# Substitutions at the interface of a nanobody and molybdopterin synthase

The target was the molybdopterin synthase catalytic subunit from Gammaproteobacteria: MSSQIIDCHFEPYQLLNEHQQTLQAGSFGACACFVGSMRDFNDNASVSGMQLEHYPQMTAHYLDKLEQQARQQWPLLDCLIVHRVGAIAPNDPIVLIGCWSAHRRAALEACAWLIEELKQRAPFWKKETRPDGERWVESNTDGH

The starting binder was a nanobody (VHH): EVQLVESGGGLVQAGGSLRLSCVASGITISGDDLAWYRQPPGNERDWVATIMGEELYSADSVKGRFTVSRDNAKNTLYLQMNSLEPEDTATYYCWDMDNGIWGQGTLVTVSS

The site comprised target helix residues, including M58, H61, Y62, K65, Q69 and R121, and target loop residues, including Y55, P123 and W125. Below, residues belong to the binder unless marked as the target's, and numbering runs sequentially along each chain, without an antibody scheme. All structures were predicted by computer, and all outcomes were calculated from their interfaces rather than measured.

## CDR2 beside target Y55 and M58

The first mutant was Y57T+A59S+D98Y. In CDR2, Y57 rested against target Y55 and M58 and A59 grazed target W125, while D98 in CDR3 formed a salt bridge with target K65. The combination was predicted to destabilize the complex severely. No reliable binding geometry emerged, and the loss could not be assigned to any one substitution.

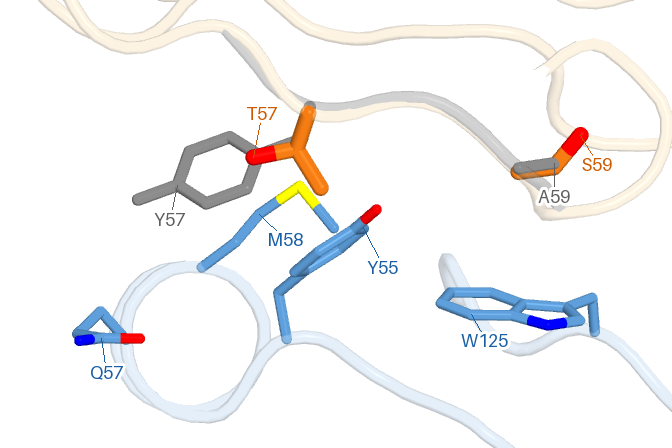
Y57T+A59S is overlaid on the earlier pose near target Y55, M58 and W125, with old side chains gray, new ones orange and target residues blue. The close-ups each come from a single predicted structure, whose polar contacts are dashed; the discussion ignores those that don't recur across predictions.

Y57D changed only the tyrosine lying against target Y55 and M58. This mutant was predicted to bind far worse than the starting design. It could not be placed with confidence, plausibly because a short, charged side chain makes a poor cover for an aromatic ring and a methionine.

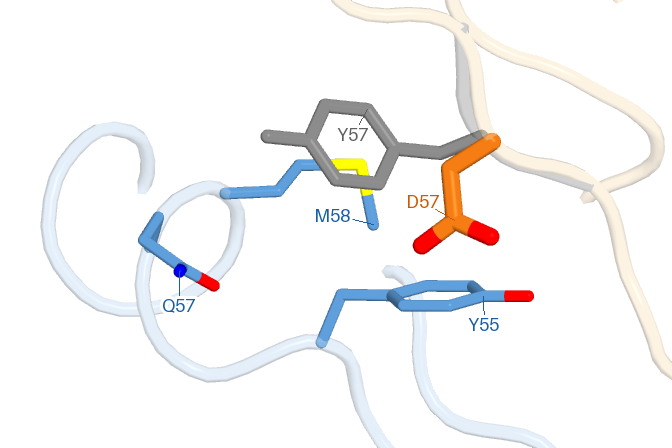
Y57D is overlaid on the earlier pose beside target Y55, Q57 and M58.

D33E+Y57H+S58N altered the same tyrosine and two polar residues. D33 in CDR1 had hydrogen-bonded to target H61 and paired with target K65, and the backbone of S58 had hydrogen-bonded to target Y55. The set was computed to be highly unfavorable. Its orientation on the target was uncertain, and the role of the smaller histidine ring could not be separated from the other changes.

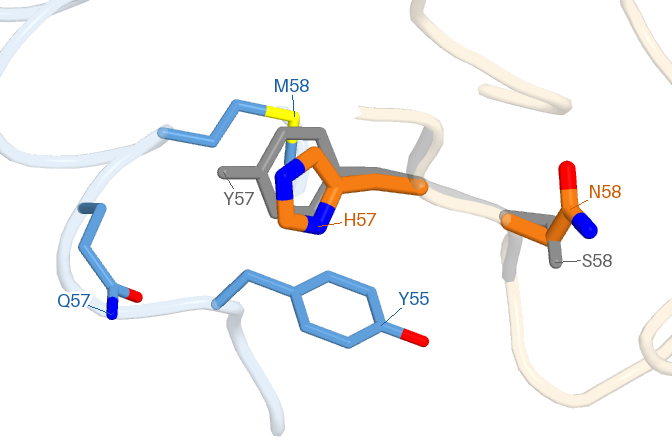
Y57H+S58N is overlaid on the earlier pose near target Y55, Q57 and M58.

Y57I replaced the ring that contacted target Y55 and M58 with a branched aliphatic group. It was predicted to weaken binding greatly, and the starting design remained the best so far. Again there was no dependable pose, which suggested that hydrophobicity alone could not replace the reach and flat face of tyrosine.

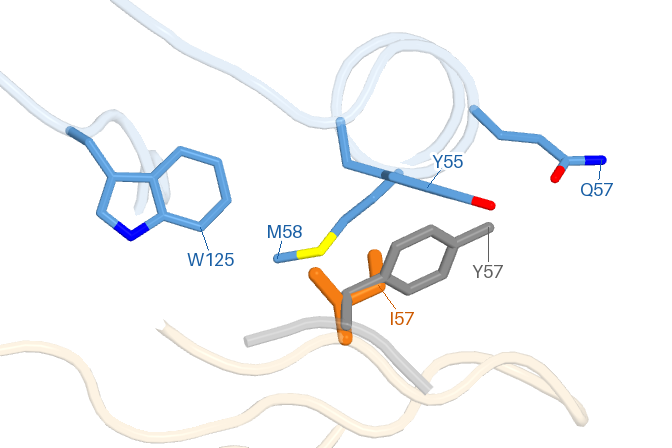
Y57I is shown with target Y55, Q57, M58 and W125.

## CDR3 and CDR1 against the target helices

W95D exchanged a CDR3 tryptophan, packed against target Y62 and R121, for aspartate. The substitution was predicted to stabilize the complex and was carried forward. D95 gave up target Y62 but stayed against target R121 and formed a salt bridge with it, while framework W102 gained contact with target Q120. Pairing with the arginine's charge was apparently worth more than the large ring.

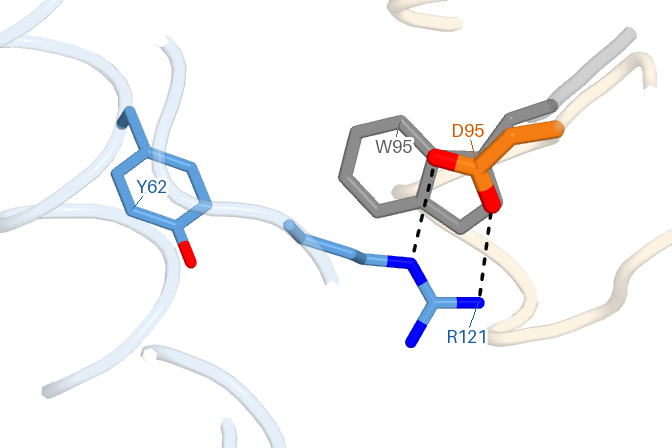
W95D is shown with target Y62 and R121.

On this background, D33Y replaced the aspartate that had bonded to target H61 and K65. The mutant was predicted to bind better and became the best design so far. Y33 lay against target M58, Y62 and K65, and neighboring D32 took over both the hydrogen bond to target H61 and the salt bridge to target K65. A59 also settled against target W125. The likely benefit was added packing without loss of the polar interactions.

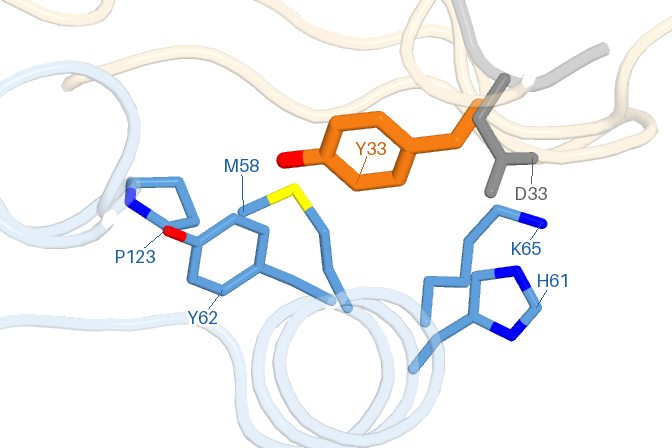
D33Y is shown with target M58, H61, Y62 and K65.

D32G+M52I+D95N changed the aspartate now engaging target H61 and K65, a CDR2 methionine touching target M58 and H61, and the aspartate paired with target R121. Together they were predicted to weaken binding sharply. I52 kept the methionine's partners, but G32 made no stable contact and N95 only brushed target R121. M97 left target L66 and met target R121. Losing two salt bridges was the probable cause, although this mutant isolated neither.

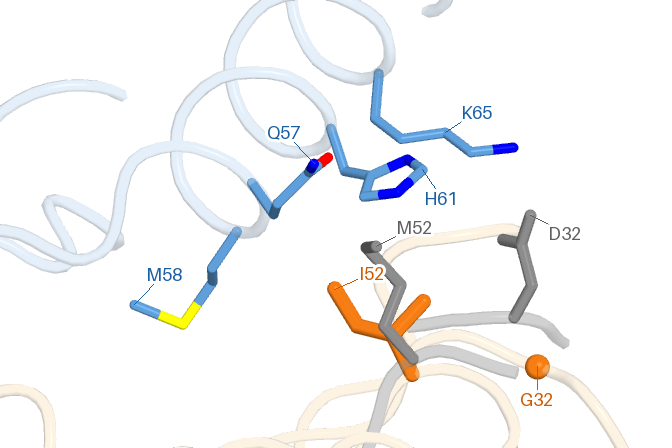
D32G+M52I is shown with target Q57, M58, H61 and K65.

## The periphery and the surface facing target W125

I29L altered a CDR1 residue with no persistent target contact. It was computed to be about neutral and was not retained. L29 likewise stayed off the target, consistent with a conservative change outside the interface. A hydrogen bond from framework D60 to target W125, seen in the starting design, reappeared without evident benefit.

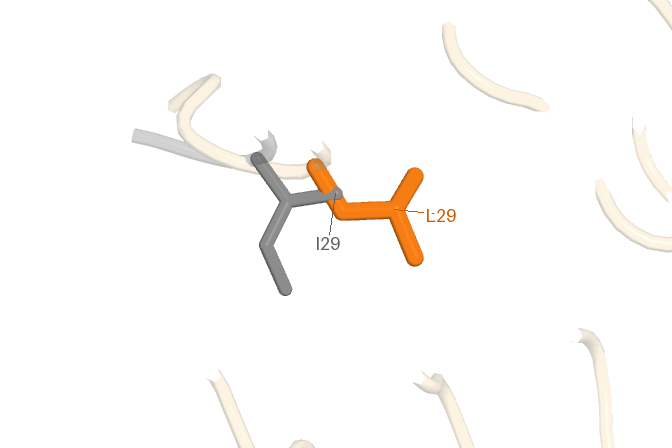
I29L is shown with no target residue close enough to draw.

E55D shortened an acidic CDR2 side chain that also lacked a steady partner. Predicted binding was essentially unchanged, and E55 was kept. D55 found no partner either, so length seemed to matter little here. The bond between D60 and target W125 appeared again.

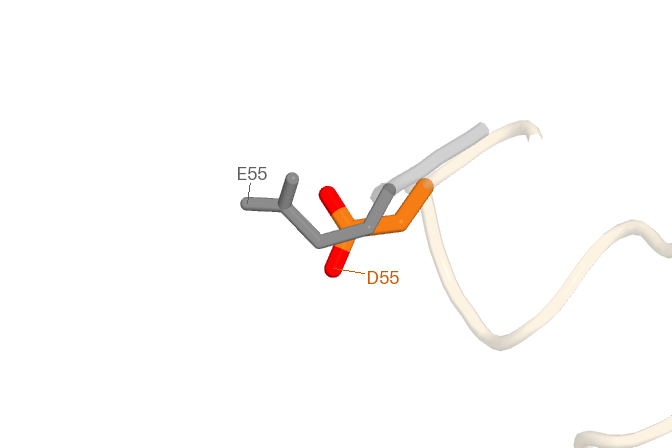
E55D is shown with no target residue within drawing range.

S58Y+A59Q+N99Y spanned two loops. S58 had bonded through its backbone to target Y55, A59 had leaned on target W125, and N99 in CDR3 had made no lasting contact. The mutant was predicted to strengthen binding, and all three substitutions joined D33Y+W95D in the best design so far. Y58 preserved the backbone bond, Q59 lay against target W125, Y99 remained uninvolved, and D60 again hydrogen-bonded to target W125. Glutamine may have covered the indole ring more fully, but the largely unchanged contacts did not single out a cause.

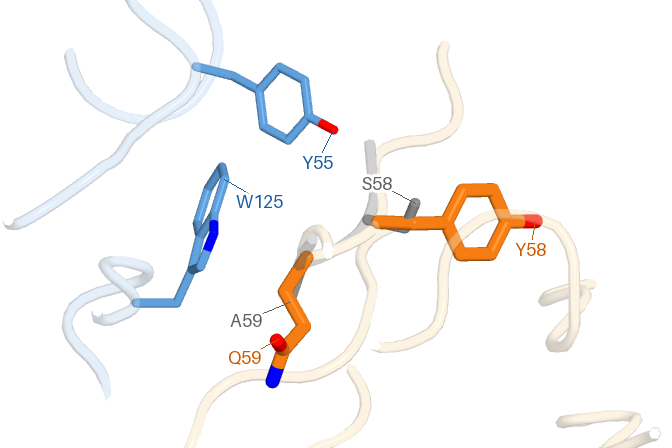
S58Y+A59Q is shown with target Y55 and W125.

## Packing and charge pairs across the site

Y33A+Y58Q+D95E changed the ring touching target M58 and Y62, the residue whose backbone bonded to target Y55, and the acidic partner of target R121. It was predicted to destabilize the complex greatly. Q58 and E95 preserved their predecessors' interactions, whereas A33 only skimmed target H61. D32 lost its bonds to target H61 and K65, and M97 lost target K65. New polar links from E44, Y57 and M97 to target K119, Q57 and R121, respectively, did not compensate. Y33 may therefore have helped position D32, although its removal was not tested alone.

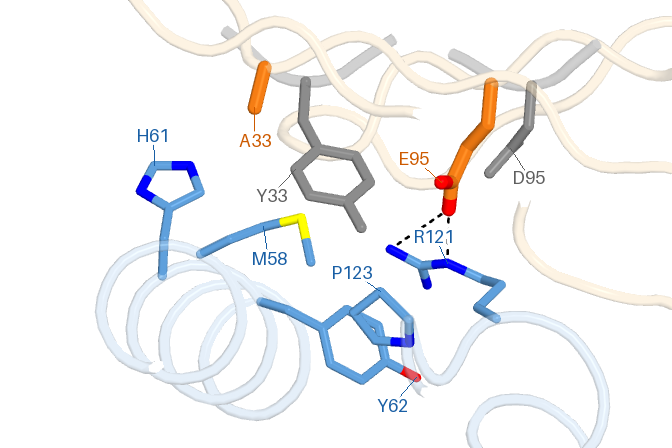
Y33A+D95E is shown with target M58, H61, Y62 and R121.

Q59A returned the glutamine resting on target W125 to the original alanine. The reversion was computed to be unfavorable, so Q59 stayed. In this background A59 had no consistent target contact, supporting the inference that the longer side chain contributed by reaching the tryptophan.

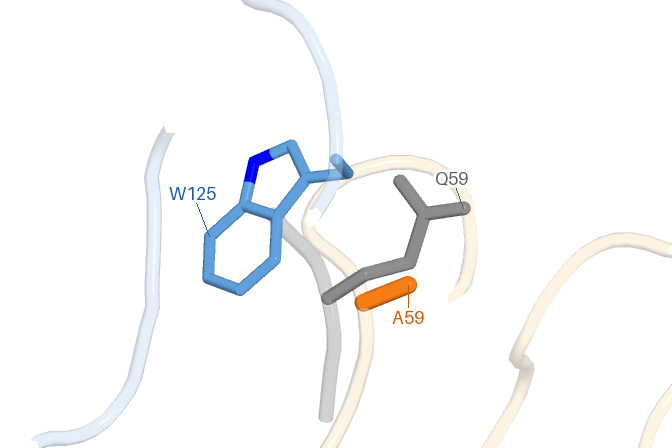
Q59A is shown with target W125.

D98Y, now made alone, replaced the CDR3 aspartate paired with target K65. The mutant was predicted to bind far worse than the best design so far. Y98 made only glancing contact with target Q69. Unlike the same exchange at position 33, this one apparently sacrificed a salt bridge with little packing in return.

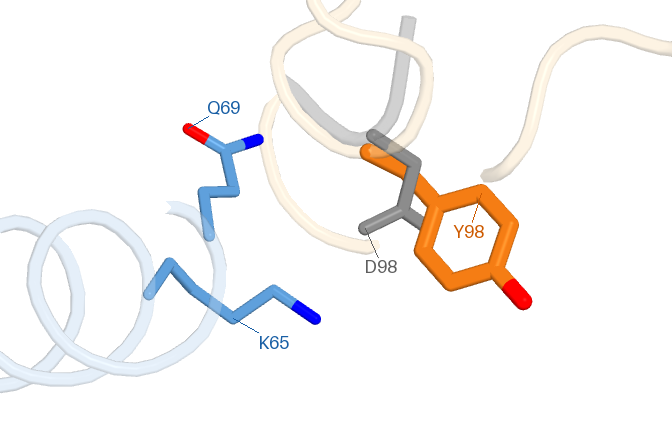
D98Y is shown with target K65 and Q69.

Y33F+Y57F+G100L removed two hydroxyl groups and enlarged a CDR3 glycine. Y33 had contacted target M58 and Y62, Y57 had contacted target Y55 and M58, and G100 had just reached target R121. The combination was predicted to weaken binding. Both rings kept their partners, with F33 adding target H61 and F57 adding target Q57, while L100 met target Q69 and W113. However, D32 lost its salt bridge to target K65, and D95 no longer packed against target R121. These losses may have outweighed the new contacts, but no single substitution could be blamed.

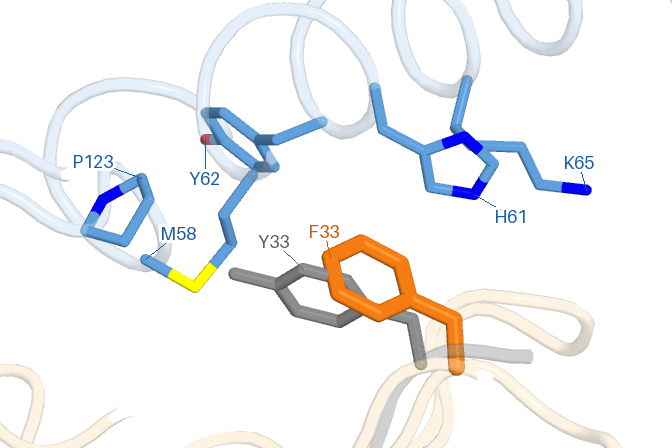
Y33F is shown with target M58, H61, Y62 and K65.

D32A removed only the carboxylate that engaged target H61 and K65. It was computed to be strongly unfavorable. No trustworthy pose remained, suggesting that D32 had become an important polar anchor once position 33 was a tyrosine.

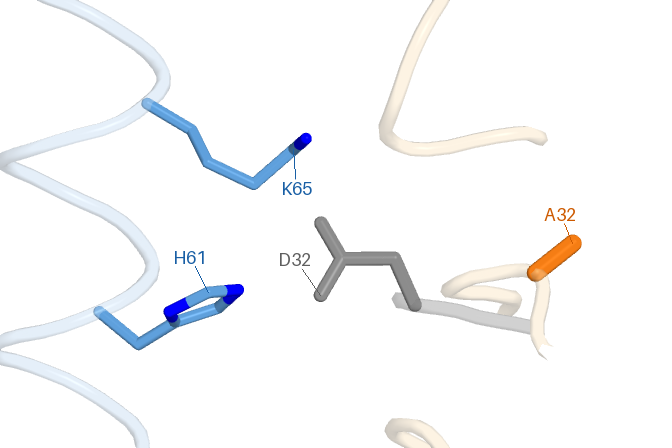
D32A is overlaid on the earlier pose beside target H61 and K65.

Y57R put a long, positive side chain in place of the ring against target Y55 and M58. It was predicted to destabilize the complex severely. The binding mode was unresolved, as with aspartate and isoleucine, implying that length was no substitute for the aromatic ring either.

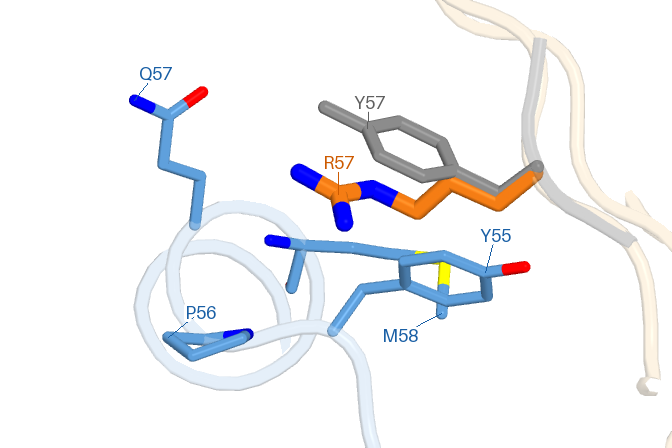
Y57R is overlaid on the earlier pose beside target Y55, P56, Q57 and M58.

## The interface as a whole

The best design overall carried D33Y+S58Y+A59Q+W95D+N99Y, had a confidently modelled interface, and was predicted to bind far better than the starting nanobody.

Its sequence was: EVQLVESGGGLVQAGGSLRLSCVASGITISGDYLAWYRQPPGNERDWVATIMGEELYYQDSVKGRFTVSRDNAKNTLYLQMNSLEPEDTATYYCDDMDYGIWGQGTLVTVSS

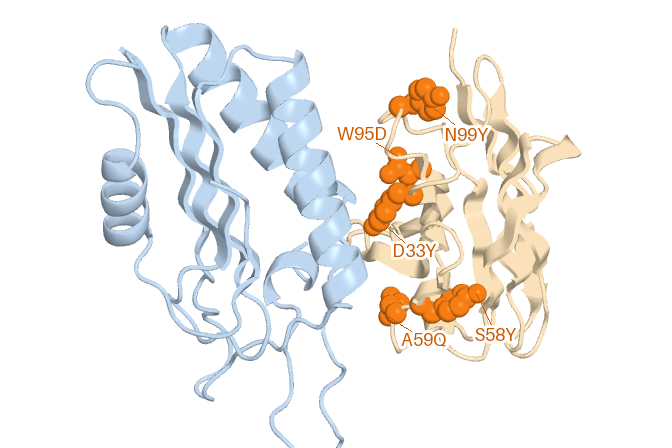
The whole final complex is shown with the target pale blue, the binder pale orange and the side chains that differ from the start as orange spheres.

The predictions favored acidic side chains opposite the target's basic helix residues: D32 at target H61 and K65, D98 at target K65, and D95 at target R121. Framework Y37 and W102 also lay against that arginine, while M97 covered target Y62, K65 and L66.

Around target Y55, M58 and Y62, the predictions favored aromatic packing from Y33 and Y57, accompanied by W47, T50 and M52. At target W125, they preferred glutamine to alanine at position 59, beside the hydrogen-bonding D60. The individual value of Y58 and Y99 was not established, and conservative changes at positions 29 and 55 made little difference.

The changes to avoid, by these predictions, were loss of the carboxylates at positions 32 and 98, probably also at 95, and charged or aliphatic replacements for Y57. Added bulk was most promising where the charge pairs with target K65 and R121 survived.